Biochemist: The target is CutA1, a divalent ion tolerance protein from Pseudomonadota, with this sequence: MKIYFIYSTFKNIKSAKLLASKLVKNKLAACANIIPTIYSTYIWKNKTYTDKECSMIIKTTKSRVKKAINFIKANHSYECPAITAFPISDTHKAFQKWVKDQTK

The starting minibinder is: NKEEERIKEAAKKEIRKVIKELEKLLKEVEKSGLPKKWVKEKRDELEDVIKFIKKSIKNTKTAKQAVDDLELYQNYLAEFQREVKEAKQ

Here is the predicted structure of the unmutated complex.
Amino acid sequence: MKIYFIYSTFKNIKSAKLLASKLVKNKLAACANIIPTIYSTYIWKNKTYTDKECSMIIKTTKSRVKKAINFIKANHSYECPAITAFPISDTHKAFQKWVKDQTK
Amino acid sequence: NKEEERIKEAAKKEIRKVIKELEKLLKEVEKSGLPKKWVKEKRDELEDVIKFIKKSIKNTKTAKQAVDDLELYQNYLAEFQREVKEAKQ
Repeated sequence: MKIYFIYSTFKNIKSAKLLASKLVKNKLAACANIIPTIYSTYIWKNKTYTDKECSMIIKTTKSRVKKAINFIKANHSYECPAITAFPISDTHKAFQKWVKDQTK
Repeated sequence: NKEEERIKEAAKKEIRKVIKELEKLLKEVEKSGLPKKWVKEKRDELEDVIKFIKKSIKNTKTAKQAVDDLELYQNYLAEFQREVKEAKQ
């Protein structure tokens, strides 16, 4: 069984927490970790910007990852949000079981 | 069944009241005269939360979902209300 992490960024912690709550309650994720402050640096129209955002690491399973991405996209405030999923190659058995149990 | 539908619709009615209270609070924040940075932050948060709740209520399928959602959204309303009250003091 493979565990998946989903990474996404959010404008504010209130909306991130609300989304995280719904993901967990709907069993689309076992948990979500919110990092309250990140700095995102990018170039737009030849100018460099650095913005404060928050980010979220969402822990789920292969069977739930597509539904979780769709849920995040549908409820995201950004028009083109970064929502990136990746499989976890290894983790200890108890955590694997717990993630599977929380997403059944 | 009729009872589950009644409970679901009653909870959704209360969620609509939460939306109205959040919208009232948004107007209060916009007219508050509080520091511009704080006002911008609260306006952004309130707008996003209101939009989320409006979308979510359309997709509510069961009475349990509606009741759980109501409790969650009431907690968010209470938190926003406390923050605005504290900022005005």

Structural biologist: All the structures and binding outcomes here are computed, not measured.

Biochemist: Binder Glu45, in helix 2, touches target Asn12 and Lys14, forming a salt bridge with the lysine. Is the p.Glu45Asp variant predicted to hold onto the target as well as before?

Structural biologist: Yes, and even better, so it becomes the incumbent. Asp45 gives up the salt bridge but still touches Lys14 and now hydrogen-bonds to Asn12. Binder Asp48 trades its bond to Asn12 for one to the backbone of target Ser15. The shorter side chain probably lets this helix settle more comfortably.

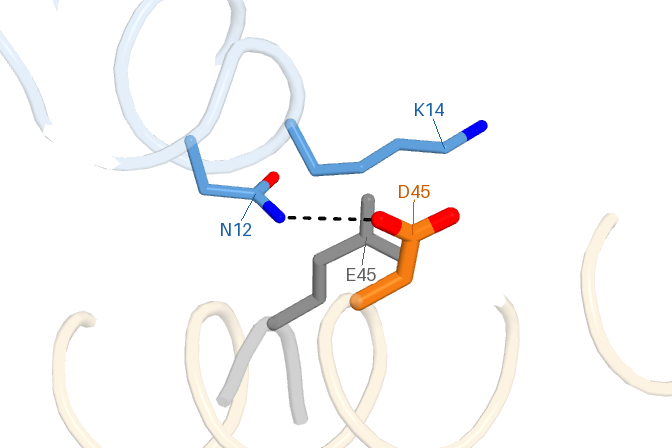
The p.Glu45Asp replacement beside target Asn12 and Lys14, with the old side chain gray, the new one orange and target residues blue. Here and below, any dashes link polar atoms that lie close in one sampled model; the text counts only contacts that most of the models share.

Biochemist: Evaluate p.Asp45Gly, which removes that side chain from beside target Asn12 and Lys14: better predicted binder, worse, or equivalent?

Structural biologist: Worse. Glycine hardly reaches either residue. The lost hydrogen bond is a likely cause, and glycine also tends to destabilize helices.

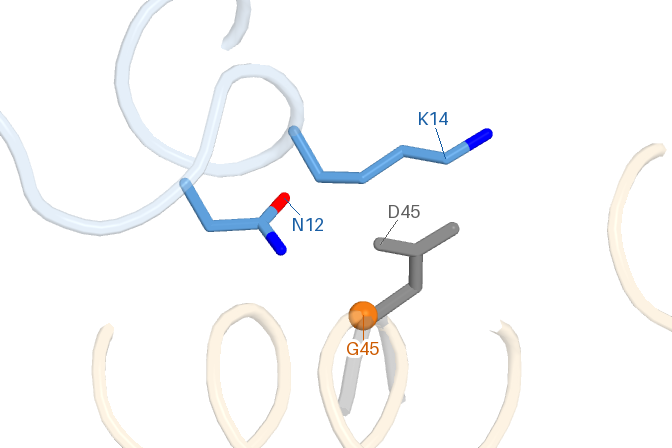
The p.Asp45Gly replacement with target Asn12 and Lys14.

Biochemist: Binder Trp38 has no consistent target contact, while Asp45 bonds to target Asn12. Is p.Trp38Phe/p.Asp45Glu a predicted gain in affinity?

Structural biologist: No, modelled affinity falls. Phe38 makes no consistent contact either. Glu45 recovers the salt bridge to target Lys14, but binder Asp48 loses its bonds to target Ser15. That fits the earlier preference for aspartate, though Phe38 may contribute.

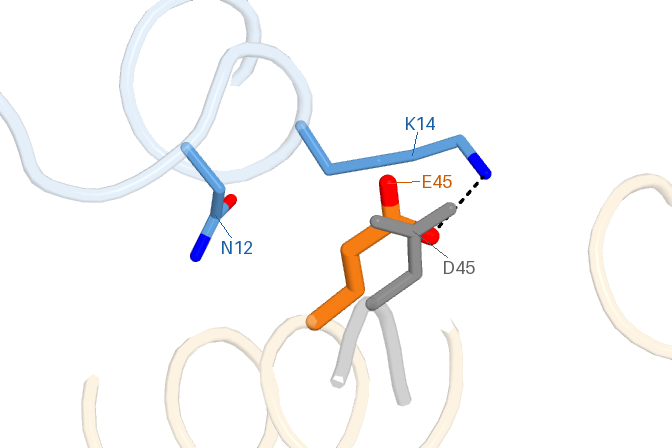
The p.Asp45Glu replacement with target Asn12 and Lys14.

Biochemist: Binder Leu72, in helix 3, rests against target Leu18 and Ser21. Is binding predicted to improve with p.Asp45Gln/p.Leu72Phe, which also changes Asn12's partner?

Structural biologist: No, it is far worse. Phe72 extends its contacts to target Lys22 and Lys25, but Gln45 touches only Lys14, and binder Asp48 leaves target Ser15. Helix 2 may be sitting less well, although I cannot divide the blame between the replacements.

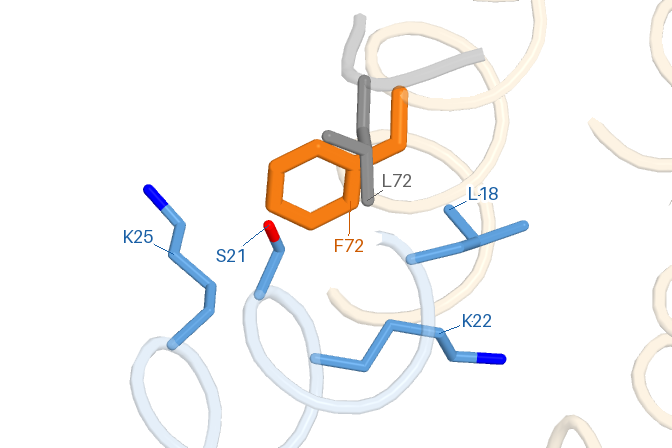
The p.Leu72Phe replacement with target Leu18, Ser21, Lys22 and Lys25.

Biochemist: Binder Asp48 touches target Asn12 and hydrogen-bonds to the side chain and backbone of Ser15. Is the p.Asp48Ile variant expected to bind worse?

Structural biologist: Yes, worse. Ile48 lies against target Asn12, Ser15 and Ser77, but its side chain cannot hydrogen-bond. This polar patch seems a poor home for a hydrocarbon.

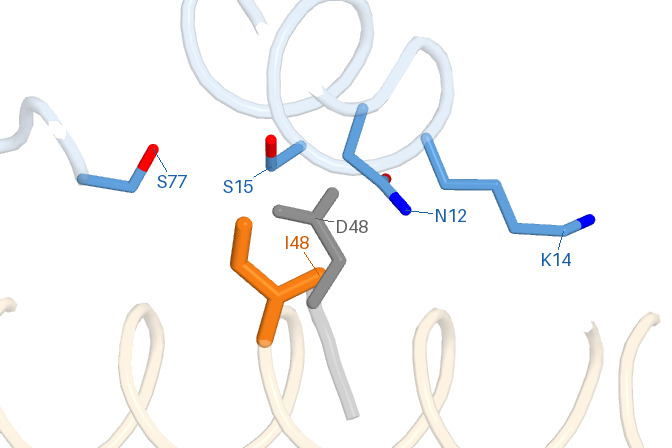
The p.Asp48Ile replacement with target Asn12, Lys14, Ser15 and Ser77.

Biochemist: Binder Phe52, in helix 2, nestles among target Ser15, Leu18, Leu19, Lys22 and Asn75, and Asp45 bonds to Asn12. What verdict do the predictions give p.Asp45Gln/p.Phe52Tyr?

Structural biologist: Unfavorable; predicted binding drops sharply. Tyr52 keeps those neighbors except Ser15, and Gln45 touches Asn12 without bonding to it. Both candidates with Gln45 fare badly, which makes it a suspect, but neither isolates it.

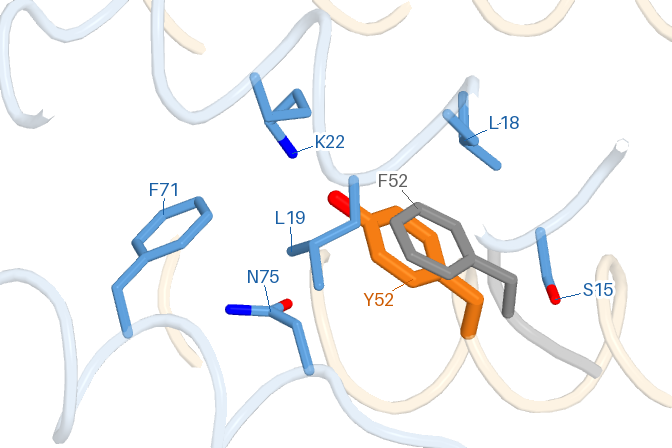
The p.Phe52Tyr replacement with target Ser15, Leu18, Leu19, Lys22, Phe71 and Asn75.

Biochemist: Binder Ala11, in helix 1, makes no lasting target contact. Does the modelled p.Ala11Gly variant hold on as well as the incumbent?

Structural biologist: Yes, about as well, and the incumbent stays. Gly11 is also clear of the target, which presumably explains the indifference.

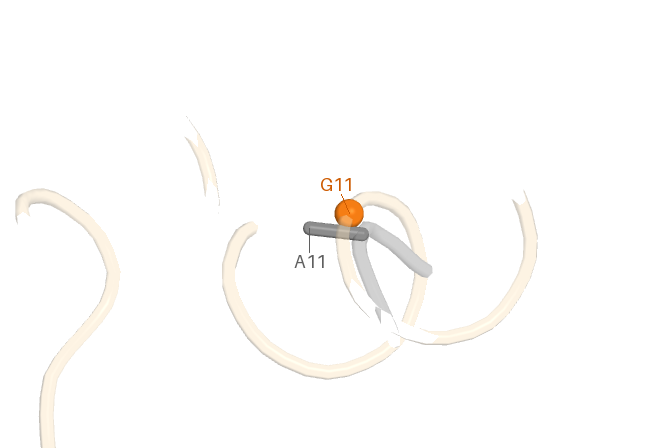
The p.Ala11Gly replacement, with no target residue close enough to draw.

Biochemist: Evaluate p.Asp48Thr, at the binder residue that touches target Asn12 and bonds to Ser15: better, worse, or equivalent in the predictions?

Structural biologist: A worse predicted binder. Thr48 hydrogen-bonds to Asn12 instead of Ser15, while binder Asp45 loses its own bond to Asn12. Polarity alone seems insufficient: both threonine and isoleucine lack the carboxylate that engages Ser15.

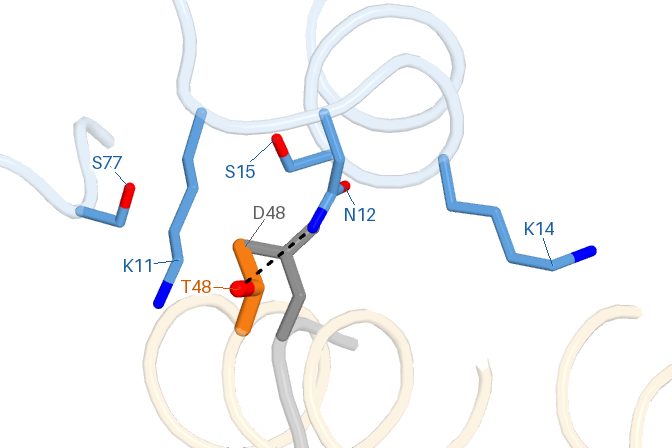
The p.Asp48Thr replacement with target Lys11, Asn12, Lys14, Ser15 and Ser77.

Biochemist: Binder Asn59, in helix 2, hydrogen-bonds to the backbone of target Ala74. Is p.Asn59His expected to raise affinity?

Structural biologist: No, predicted affinity is essentially unchanged, so it is not kept. His59 leans on Ala74 without the bond, suggesting that the bond is dispensable or that the new contact compensates.

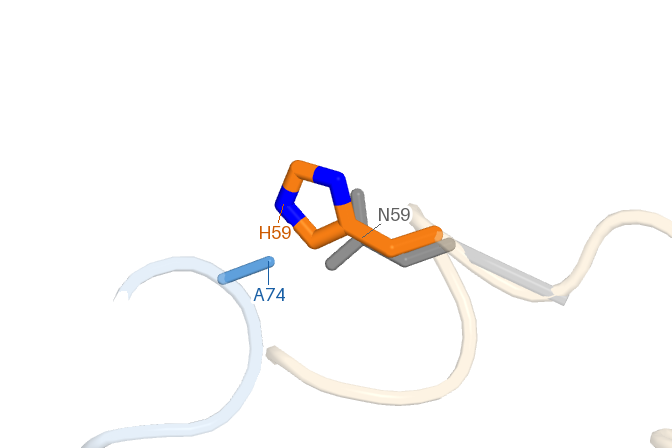
The p.Asn59His replacement with target Ala74.

Biochemist: Binder Tyr73, in helix 3, touches target Leu18 and hydrogen-bonds to Lys22. Does the binder do better in the predictions with p.Tyr73Arg?

Structural biologist: No, far worse. The complex has no reliable predicted arrangement, so I cannot describe new contacts. A positive charge next to target Lys22 is a plausible cause.

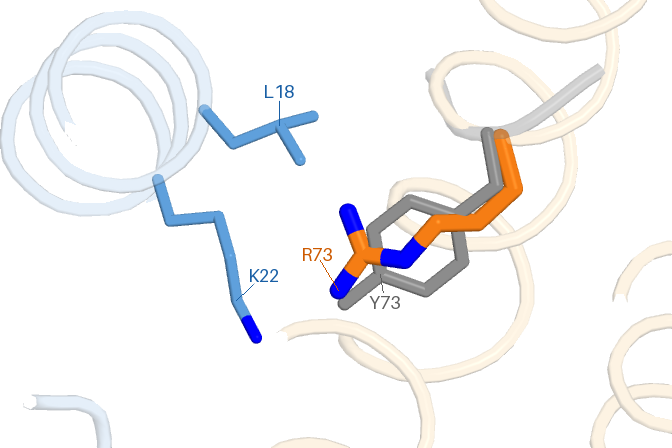
The p.Tyr73Arg variant laid onto the earlier design's pose, with target Leu18 and Lys22.

Biochemist: Binder Ser56, in helix 2, hydrogen-bonds to target Lys22 and Asn75. Is p.Ser56Leu predicted to weaken binding?

Structural biologist: Yes, greatly. Leu56 touches target Leu18, Lys22 and Asn75 but bonds to none, and binder Val49 and Phe52 both lose Leu18. The larger side chain probably crowds its neighbors away from that hydrophobic surface.

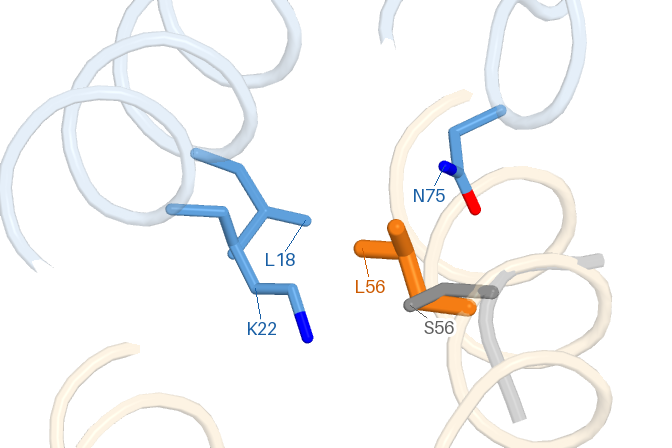
The p.Ser56Leu replacement with target Leu18, Lys22 and Asn75.

Biochemist: What is the computed verdict on p.Ser56Asn/p.Leu72Gln? It changes that same serine, along with the leucine resting on target Leu18 and Ser21.

Structural biologist: Unfavorable; predicted binding falls steeply, and the binder's placement is too uncertain to read contacts. Extra bulk at 56 or a polar group at 72 could be responsible, or both.

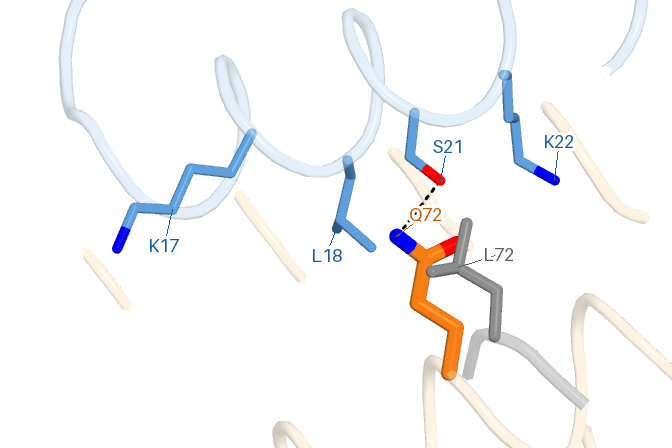
The p.Leu72Gln replacement with target Lys17, Leu18, Ser21 and Lys22.

Biochemist: Back to binder Tyr73, beside target Leu18 and Lys22. Is the p.Tyr73Asp variant expected to hold on as well as before?

Structural biologist: Yes, about as well, leaving the incumbent in place. Asp73 loses Leu18 but forms a salt bridge with Lys22, while binder Asp69 loses its own, so the changes may cancel. The contrast with arginine suggests that charge matters here and the ring is not essential.

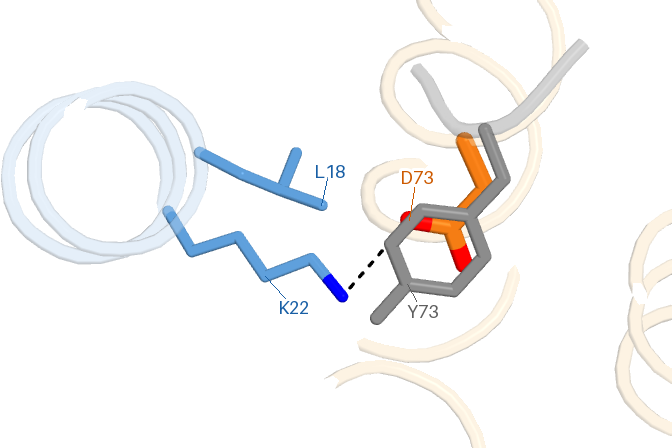
The p.Tyr73Asp replacement with target Leu18 and Lys22.

Biochemist: Binder Phe52 sits among target Ser15, Leu18, Leu19, Lys22 and Asn75, and Leu72 meets Leu18 and Ser21. Evaluate p.Phe52Ile/p.Leu72Phe: better predicted binder, worse, or equivalent?

Structural biologist: Equivalent, and not carried forward. Ile52 touches target Ser15 and Ser77, while Phe72 touches Ser21, Lys22 and Lys25. Neither meets Leu18, and the contacts do not explain why that is tolerated. Still, Phe72 is evidently not always harmful, which adds to the suspicion of Gln45.

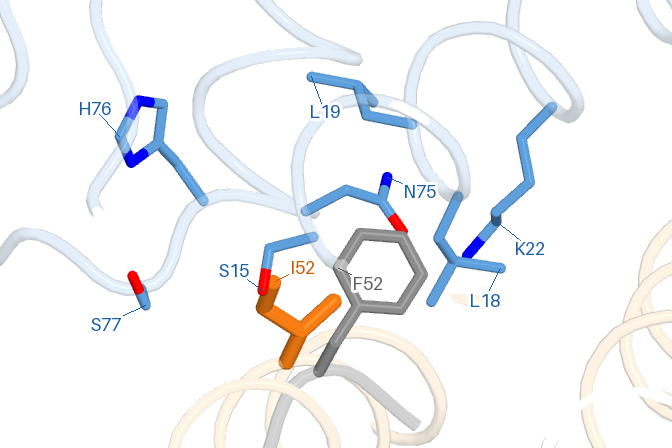
The p.Phe52Ile replacement with target Ser15, Leu18, Leu19, Lys22, Asn75, His76 and Ser77.

Biochemist: Binder Tyr73 and Tyr76, both in helix 3, touch target Leu18, and Tyr73 also bonds to Lys22. Is p.Tyr73Phe/p.Tyr76Gln a predicted gain in affinity?

Structural biologist: Yes, modelled affinity improves greatly, and this becomes the incumbent. Both new residues keep Leu18, Phe73 gives up the bond to Lys22, and binder Glu79 and Glu83 gain salt bridges to target Lys14. Trimming these side chains may let helix 3 fit better. However, each bridge also appears in a losing candidate, so they are an incomplete explanation, and neither replacement can take the credit alone.

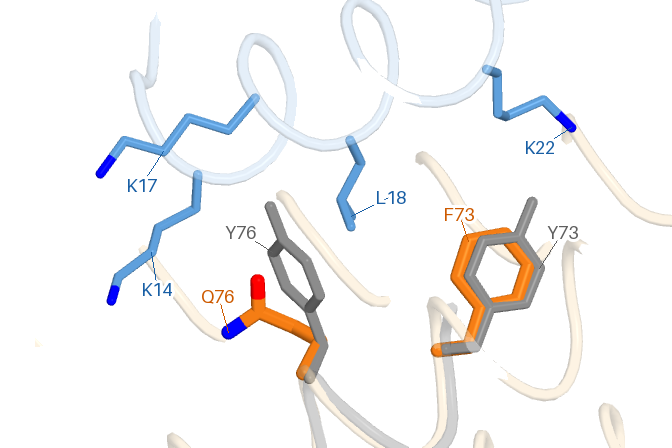
The p.Tyr73Phe/p.Tyr76Gln replacements with target Lys14, Lys17, Leu18 and Lys22.

Biochemist: In this incumbent, binder Leu72 still lies against target Leu18 and Ser21. Is binding expected to be better with p.Leu72Val?

Structural biologist: No, far worse, so leucine stays. Val72 touches target Ser21 and Lys25 but misses Leu18, and a new salt bridge from binder Glu71 to Lys25 does not rescue it. Since Phe72 can be tolerated without touching Leu18, valine may simply be too small for the space, or less suited to a helix.

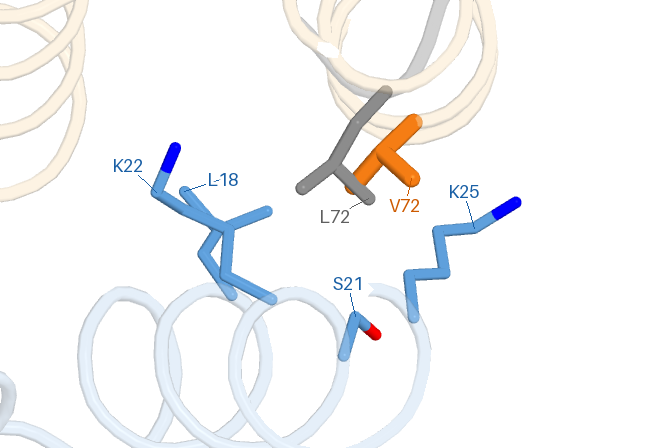
The p.Leu72Val replacement with target Leu18, Ser21, Lys22 and Lys25.

Biochemist: Which design comes out best overall?

Structural biologist: The one with p.Glu45Asp/p.Tyr73Phe/p.Tyr76Gln, which has a confidently modelled interface and is predicted to bind far better than the start. Its sequence is: NKEEERIKEAAKKEIRKVIKELEKLLKEVEKSGLPKKWVKEKRDDLEDVIKFIKKSIKNTKTAKQAVDDLELFQNQLAEFQREVKEAKQ

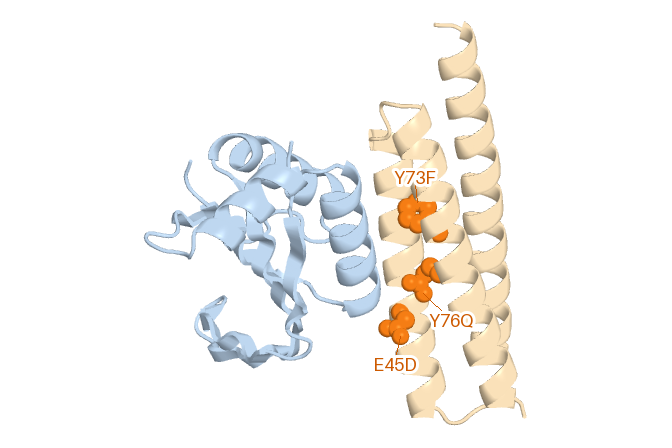
The whole final complex, with the target pale blue, the binder pale orange and the side chains that differ from the start as orange spheres.

Biochemist: What does this target want from a binder?

Structural biologist: The predictions favor a largely hydrophobic patch around target Leu18, supplied by binder Val49, Phe52, Leu72 and Phe73, with Gln76 alongside. Position 72 appears to need a sizable hydrophobic side chain, and the phenylalanine and glutamine at 73 and 76 are supported as a pair.

Around that patch they favor well-fitted polar groups: Asp45 for target Asn12, Asp48 for target Ser15, and a small Ser56 for target Lys22. Acidic residues complement the target's lysines, with binder Asp69 meeting Lys22 and Glu79 and Glu83 meeting Lys14, although those positions are never varied.

They disfavor glycine or longer side chains at binder position 45, losing the carboxylate at 48, bulk at 56, valine at 72 and a positive charge at 73. An added salt bridge or a wider contact surface does not guarantee better predicted binding, especially when it comes at the expense of the existing fit.